# Substitutions in a minibinder against a GrpB family protein

The starting design is an 81-residue minibinder whose third strand pairs with a strand of its target, a GrpB family protein from Xanthomonadaceae (possibly a single domain of it). Every structure here, and every gain, loss or tie, is computed rather than measured.

Target sequence: MLVPYSPTWPLIFQDLCQELLPAFTGVPIEILHIGSTAVPGLAAKPVIDLLLGAPTLTTIEARIADLVQLDYTYRPHYEAAIPQRRYFVKDIAGDLRIHLHGVEHGGRLWREHLRFRDLLRADDARRCEYEALKRRLAITHAGDKTAYTLAKGAYIRSLLSAMEE

Starting design: MKRDFNLKKLEVSQKNGLEIKFHASTDGGSIILYFVKATAENVDEQISEHLDFIKKIMTEKDYEKFKKILLKIKNDFLKSQ

Computed backbone of the complex, before any changes:
């Protein structure tokens, strides 16, 4: 269900960053707010996507237990398709869902997520085009989350590839 | 691309070695540096590693500002030893 953009989403992102501090003692990390809730004015499902960049994936793997203590659920089965990501989910109050994408800082996934977010932030027409696409896909693939997610991924990959030219 | 950062949290304790909690934020991003029980023997290395990380991310102006802050904290800690 798409809802209107909420200006509280960036504030929740900052609170989530503070809560992650105890899990990453002794190593520097950068966390980015990514996904649709990171784009002002873009209607989105109420999901805060965090992109956590650490020096190596091993750094993140060493902290899985600490993340579980912070009520994140580790989802390792996605690694067959995306071996460069460690994925976690958490539900919080107000039907807000958190997706934590752990990746190597500066790697391909880090750069692609940041580039897509910044593209939508900088270009209102592209933001509106993406919102319209998401509304059409929600109708076309009603009740099929996998098909919806695949179609969104294809659009994003196509957009990023075209801009490399 | 390097970004401008604002300091959001800086907490320093020397009660049991050096502990620093450092959080700087930008539009849509946050950097977190958290040292725990650094000692006179390892503080130089820990500070250097974290400075190398933020140098890649911050503008030169912000990097130099936070470098001065972190180096002063290190030097005050070493003087107290």

Binder Gly28, Ser30, Ile32 and Tyr34 form backbone hydrogen bonds with target His33, Ile31, Ile29 and Gly26, respectively. The binder's first helix covers target Pro28 and His105, while binder Arg3 and Asp27 form salt bridges with target Glu30 and Arg121. Each trial alters the working design, meaning the best so far, and all substitutions use binder numbering.

## Trial 1

Problem: Binder Phe5, in a loop, grazes target Glu30, and binder Leu33, in the third strand, packs against target Pro28. True or false: F5I + L33E strengthens predicted binding.

Solution: False; predicted binding gets much weaker. The pose shifts and loses backbone pairing with target Ile31 and His33. Binder Ile5 makes no lasting contact, while Glu33 meets target Cys17 and Leu21 and hydrogen-bonds to Gln18. A charge beside these nonpolar residues may be costly.

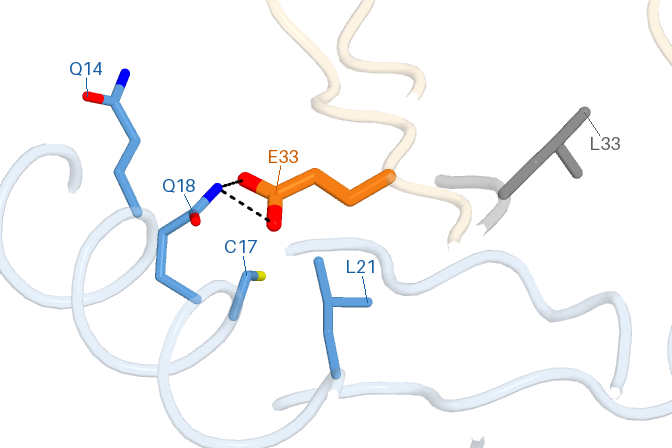
L33E near target Cys17, Gln18 and Leu21, with the old binder laid onto the new pose (old side chain gray, new orange, target blue). Dashes in these pictures mark polar contacts in a single prediction; the discussion ignores those that don't recur across predictions.

## Trial 2

Problem: Binder Ile32 nestles among target Cys17, Leu21, Ile29 and Ile31, and helical binder His50 rests on target Pro28. Is the I32Y + H50T variant predicted to bind more tightly than the working design?

Solution: No; predicted binding is weaker. In a shifted pose, binder Tyr32 keeps only target Cys17, and binder Thr50 hardly reaches target Pro28. The aromatic ring may be too bulky, though the shorter threonine could share the blame.

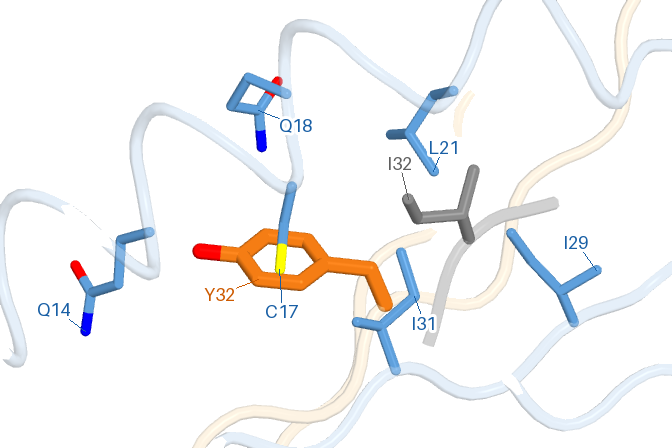
I32Y with target Cys17, Leu21, Ile29 and Ile31.

## Trial 3

Problem: Binder Arg3 forms a salt bridge with target Glu30, and binder Lys9, in the first strand, hydrogen-bonds to target Gln18. Does R3H + K9H outperform the working design in predicted binding?

Solution: No, it underperforms badly. Binder His3 only brushes target Glu30, and binder His9 has no stable partner. Histidine is shorter and mostly uncharged, which probably explains both lost interactions.

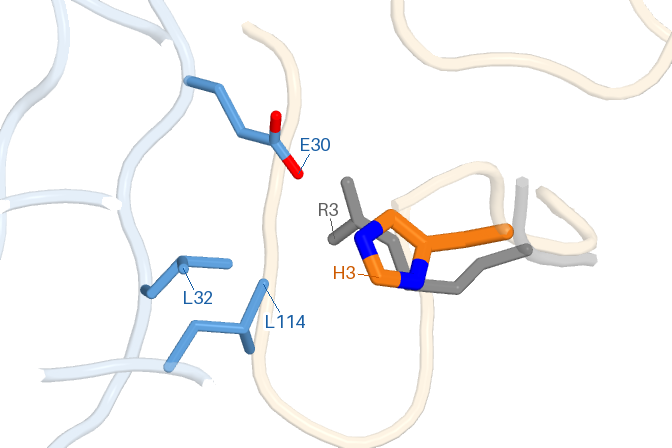
R3H with target Glu30, Leu32 and Leu114.

## Trial 4

Problem: Binder Ser30 pairs with target Ile31, hydrogen-bonds to Gln14 and touches Cys17. Binder His50 lies against target Pro28. True or false: S30P + H50G improves predicted binding.

Solution: False; predicted binding falls sharply. Binder Pro30 touches only target Gln14, binder Gly50 loses contact, and the pose moves, breaking pairing with target Ile29, Ile31 and His33. Proline lacks a backbone NH to donate, and glycine removes packing, so either could contribute.

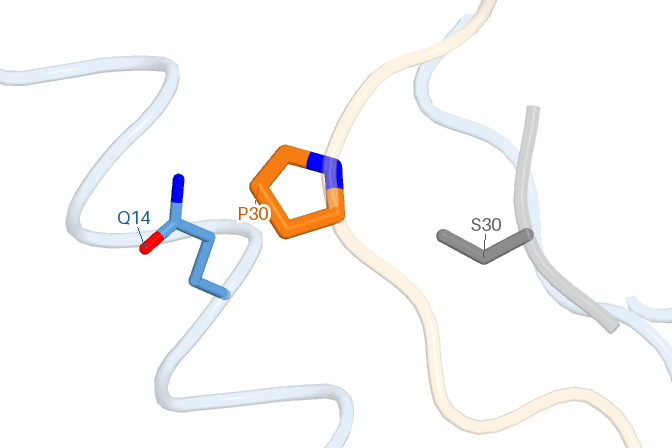
S30P beside target Gln14, with the old binder laid onto the new pose.

## Trial 5

Problem: Binder Asp27, in a loop, forms a salt bridge with target Arg121, and binder Ser30 contacts target Gln14, Cys17 and Ile31. Is D27M + S30D expected to bind more tightly than the working design?

Solution: No, predicted binding is essentially unchanged. Binder Met27 has no steady partner. In a shifted pose, binder Asp30 bridges to target Arg117 and touches Leu32, but approaches the like-charged Glu30. Gains and losses plausibly cancel.

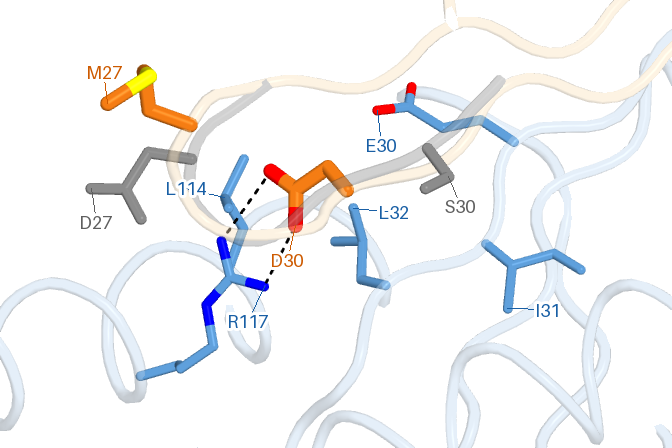
D27M + S30D near target Glu30, Leu32 and Arg117, with the old binder laid onto the new pose.

## Trial 6

Problem: Binder Ser25 grazes target Gln14. Binder Ser30 pairs with target Ile31, binder Tyr34 covers target Leu21 and Thr25, and helical binder Phe53 spans target Pro28, Ile29, Glu30 and His105. Does S25T + S30F + Y34I + F53K outperform the working design in predicted binding?

Solution: No, it does far worse. No reliable pose emerges, so contacts cannot explain the result. Losing the aromatic packing at binder positions 34 and 53 is one possibility.

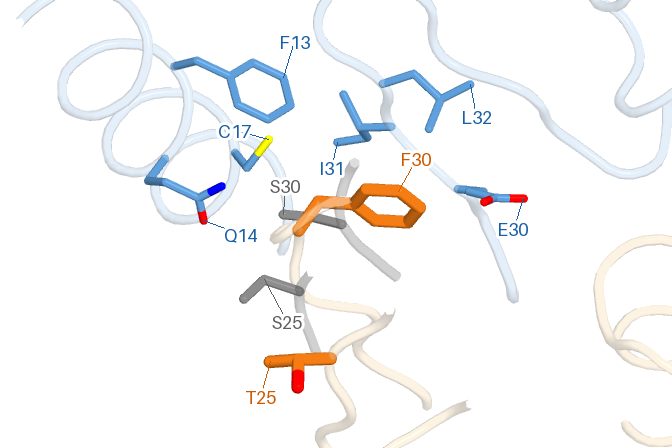
S30F and S25T with target Phe13, Gln14, Cys17 and Ile31.

## Trial 7

Problem: Binder Arg3 bridges to target Glu30, binder Lys9 and His23 hydrogen-bond to target Gln18, and binder Phe53 covers the patch around target Pro28. True or false: R3F + K9G + H23Y + F53A strengthens predicted binding.

Solution: False; predicted binding is much weaker, and the binder cannot be placed confidently. Removing both positive charges and a well-packed ring may simply leave too little to hold it.

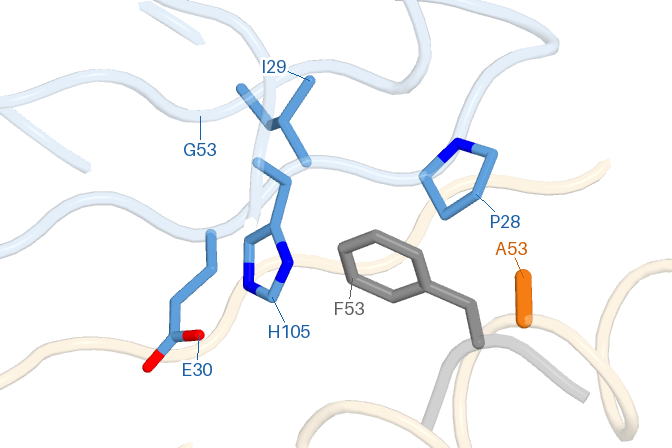
F53A near target Pro28, Ile29, Glu30 and His105, with the variant laid onto the earlier design's pose.

## Trial 8

Problem: Binder Thr26 grazes target Gln14, and the backbone of binder Gly28 bonds to target His33 and Arg117. Binder Leu33 touches target Pro28, while helical binder Glu49 has no steady contact. Is T26S + G28P + L33Q + E49I predicted to bind more tightly than the working design?

Solution: Yes, it is predicted to bind more tightly and becomes the working design. The strand pairing slides by one residue. Binder Gly29 takes over the bonds to target His33 and Arg117, while binder Ser26 and Pro28 make no steady contact. Binder Gln33 pairs with target Ile29, packs against Cys17 and Leu21, and hydrogen-bonds to the Cys17 backbone.

Binder Ile49 reaches target Pro28, and binder Asp27 gains a salt bridge with target Arg117. Neutral glutamine may suit the nonpolar patch better than the glutamate of trial 1, but no substitution can be credited alone.

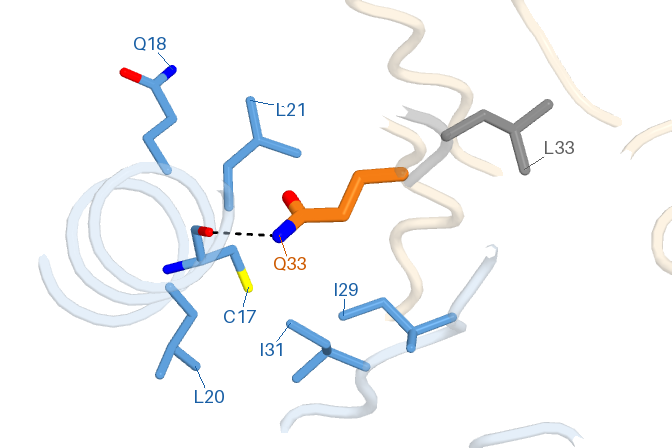
L33Q among target Cys17, Leu21 and Ile29, with the old binder laid onto the new pose.

## Trial 9

Problem: Binder Ile32 now rests on target Glu30, and binder Phe35 covers target Leu21 and Thr25 while pairing with Gly26. Does I32L + F35H outperform the working design in predicted binding?

Solution: Yes, it outperforms, and both substitutions carry forward. The new residues keep the same partners, and binder His50 gains packing against target Val27. Histidine's polar ring may suit target Thr25, but these small contact changes do not clearly explain the gain.

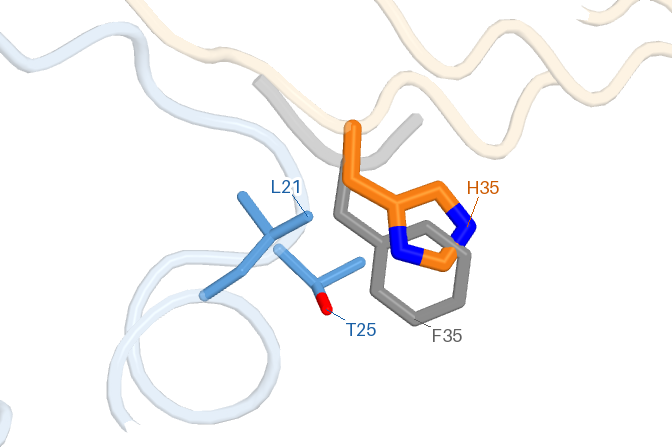
F35H beside target Leu21 and Thr25.

## Trial 10

Problem: Binder His23, in the second strand, now only brushes target Gln18 and Leu21, and binder Tyr34 packs against target Pro28. True or false: H23Q + Y34F strengthens predicted binding.

Solution: True, predicted binding improves, and this becomes the working design. Binder Gln23 remains peripheral, while binder Phe34 keeps target Pro28 without needing a hydroxyl. The benefit may be indirect: binder Lys9 regains its hydrogen bond to target Gln18, and binder Gln46 forms one with the target Gly26 backbone.

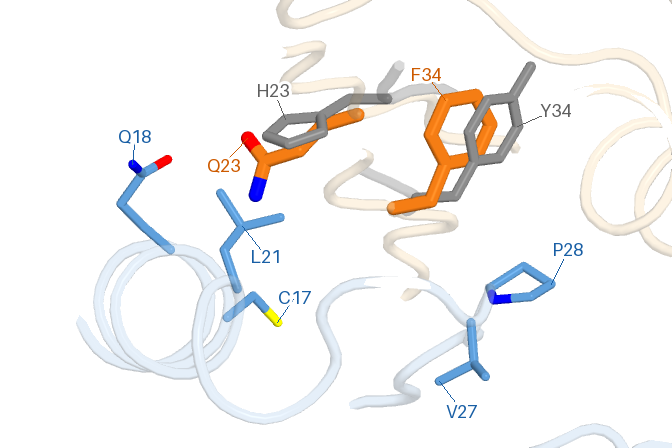
Y34F and H23Q with target Cys17, Gln18 and Pro28.

## Trial 11

Problem: Binder Arg3 and Leu32 contact target Glu30, binder Lys9 bonds to target Gln18, and binder Lys37 touches target Thr25. Is R3A + K9Y + L32R + K37I expected to bind more tightly than the working design?

Solution: No; predicted binding is far weaker. Binder Arg32 bridges to target Glu30, and binder Ile37 packs against target Thr25 and Gly26. However, binder Ala3 and Tyr9 lose contact, and Asp27 loses its bridges to target Arg117 and Arg121. The new salt bridge apparently cannot compensate.

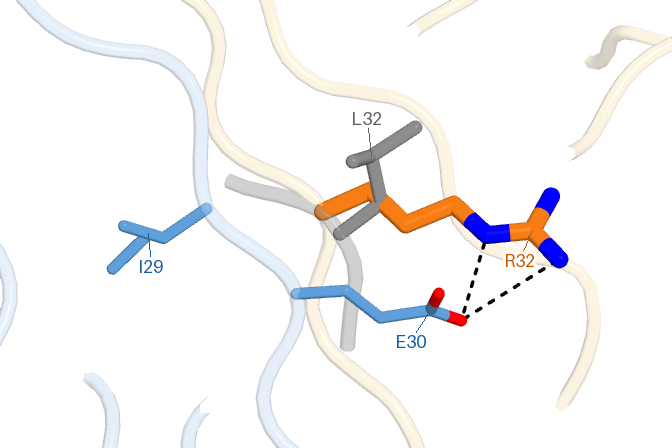
L32R beside target Ile29 and Glu30.

## Trial 12

Problem: Binder Gly29 bonds to target His33 and Arg117, and binder Gln33 to the target Cys17 backbone. Binder His35 now hydrogen-bonds to target Thr25, and helical binder Ile57 touches target His105. Does G29S + Q33I + H35Q + I57V outperform the working design in predicted binding?

Solution: No, it underperforms. Binder Ser29 bonds to target Arg121 instead of Arg117. Binder Ile33 loses target Cys17, binder Gln35 loses target Thr25, and binder Val57 barely reaches target His105. Binder Asp27 also gives up its salt bridges, so the cost is probably shared.

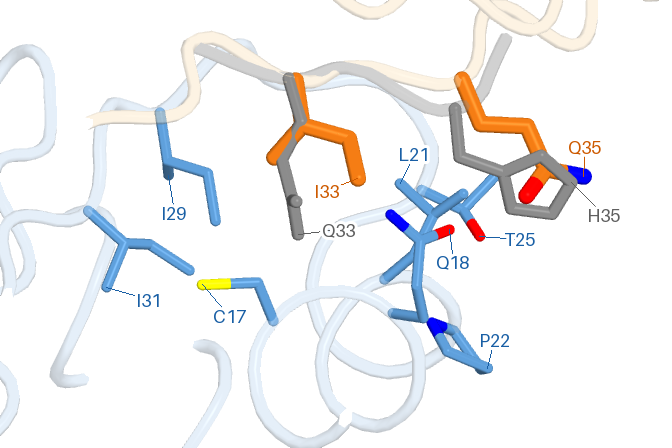
Q33I and H35Q with target Cys17, Leu21, Thr25 and Ile29.

## Trial 13

Problem: Binder Leu32 rests on target Glu30, while binder His35 packs against target Leu21 and bonds to Thr25. True or false: L32W + H35Y improves predicted binding.

Solution: False; predicted binding gets weaker. Binder Trp32 only skims the target. Binder Tyr35 adds packing against target Pro22 but lacks the hydrogen bond to Thr25. The larger rings may disturb their neighbors, since binder Phe34 and Gln46 lose target Pro28 and Gly26, respectively.

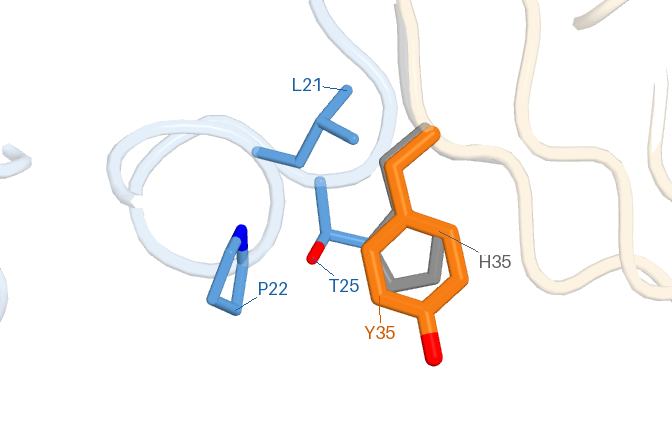
H35Y with target Leu21, Pro22 and Thr25.

## Trial 14

Problem: In the binder's first helix, Gln46 bonds to the target Gly26 backbone, and Phe53 covers target Pro28, Ile29, Pro55 and His105. Is Q46L + F53W predicted to bind more tightly than the working design?

Solution: No, predicted binding is essentially unchanged. Binder Leu46 loses the hydrogen bond, while binder Trp53 keeps the whole patch and adds target Glu30. The broader ring may offset the loss, or neither change may matter much.

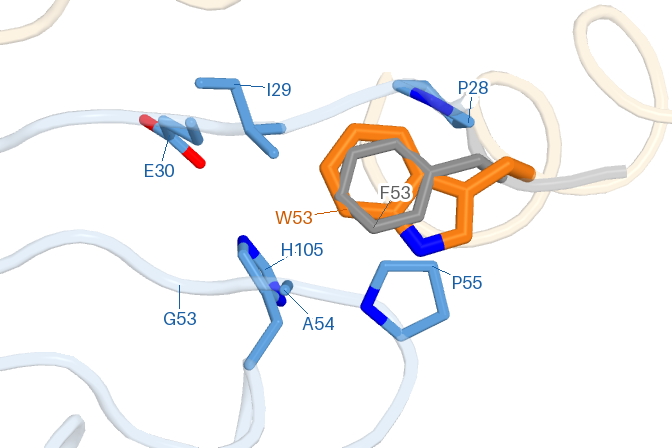
F53W against target Pro28, Ile29, Glu30, Pro55 and His105.

## Trial 15

Problem: Binder Leu32 touches target Glu30. Binder Gln33 lies among target Cys17, Leu21 and Ile29, bonding to the Cys17 backbone. Does L32I + Q33L outperform the working design in predicted binding?

Solution: No, they perform alike. Binder Ile32 keeps target Glu30, and binder Leu33 trades the side-chain hydrogen bond for packing against target Ile31. The patch seems to accept either neutral side chain.

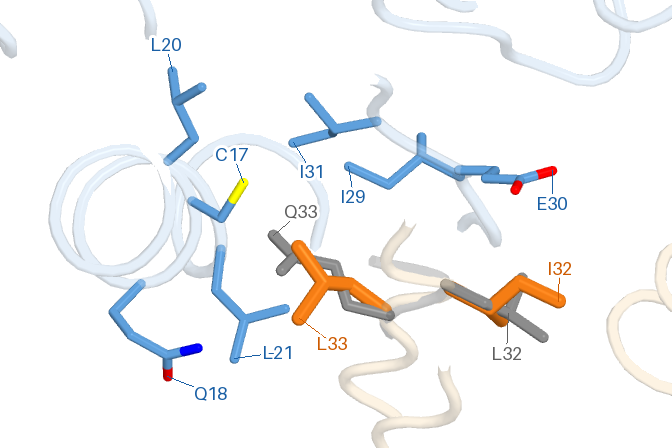
Q33L and L32I with target Cys17, Leu21, Ile29, Glu30 and Ile31.

## Trial 16

Problem: Binder Arg3 and Lys9 engage target Glu30 and Gln18, respectively, while binder Phe53 and Ile57 both touch target His105. True or false: R3H + K9R + F53I + I57H strengthens predicted binding.

Solution: False; predicted binding drops steeply, with no trustworthy pose to inspect. Position 9 stays positive, so suspicion falls more on the binder's lost Arg3 and Phe53, although neither is tested alone.

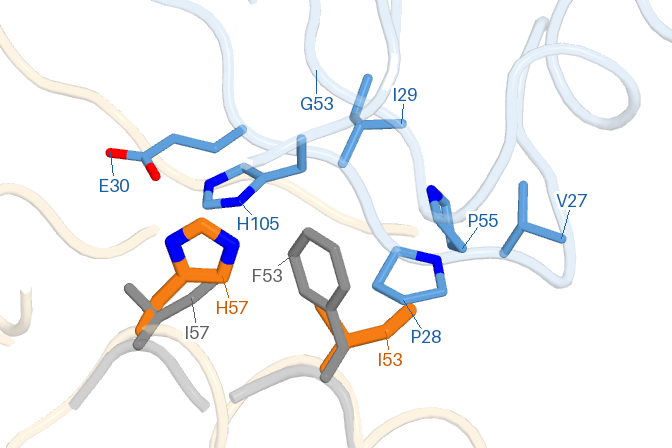
F53I and I57H near target Pro28, Pro55 and His105, with the variant laid onto the earlier design's pose.

## Trial 17

Problem: Binder Ile31 packs against target Phe13 and Cys17 and pairs with target Ile31. Binder Ile57 touches target His105. Is I31M + I57V expected to bind more tightly than the working design?

Solution: No, predicted binding is about the same. Binder Met31 keeps the pairing and target Cys17 but loses Phe13, and binder Val57 only grazes target His105. These lost contacts appear to contribute little.

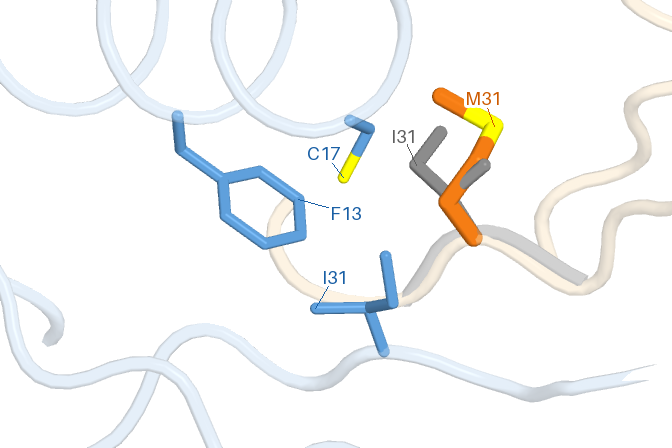
I31M with target Phe13, Cys17 and Ile31.

## The overall best design

The best design comes from trial 10 and carries H23Q + T26S + G28P + I32L + L33Q + Y34F + F35H + E49I. Its predicted binding is far better than the starting design's, and its interface is modelled with confidence.

Final design: MKRDFNLKKLEVSQKNGLEIKFQASSDPGSILQFHVKATAENVDEQISIHLDFIKKIMTEKDYEKFKKILLKIKNDFLKSQ

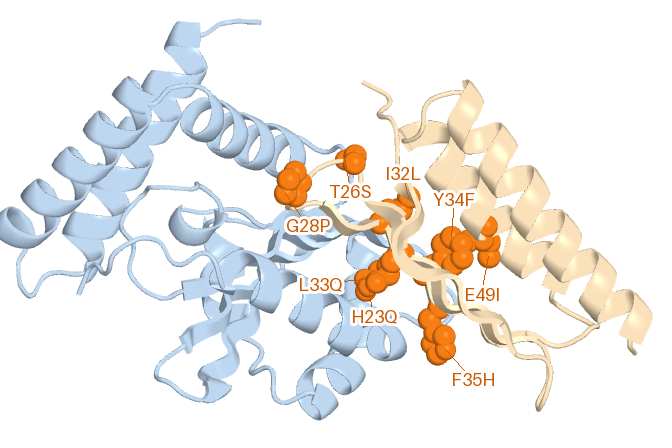
The final complex, with the target pale blue, the binder pale orange and side chains that differ from the start as orange spheres.

## What this target wants

The predictions favor an extended strand, with binder positions 29, 31, 33 and 35 pairing with target His33, Ile31, Ile29 and Gly26. Position 31 accepts isoleucine or methionine, and 33 takes glutamine or leucine against the patch around target Cys17 and Leu21. Histidine at 35 supplies both packing and a hydrogen bond. On the strand's other face, leucine or isoleucine suits 32, and phenylalanine suits 34.

They also favor a large aromatic at binder position 53, with His50 alongside, over target Pro28. Binder Arg3, Lys9 and Asp27 supply polar links to target Glu30, Gln18 and the Arg117 and Arg121 pair. Every variant replacing binder Arg3 and Lys9 fares far worse, though the two always change together.

The predictions discourage proline at binder position 30, bulky aromatics at 32, a negative charge at 33, small residues at 50 and nonaromatic ones at 53. Because every trial combines substitutions, these preferences remain inferences.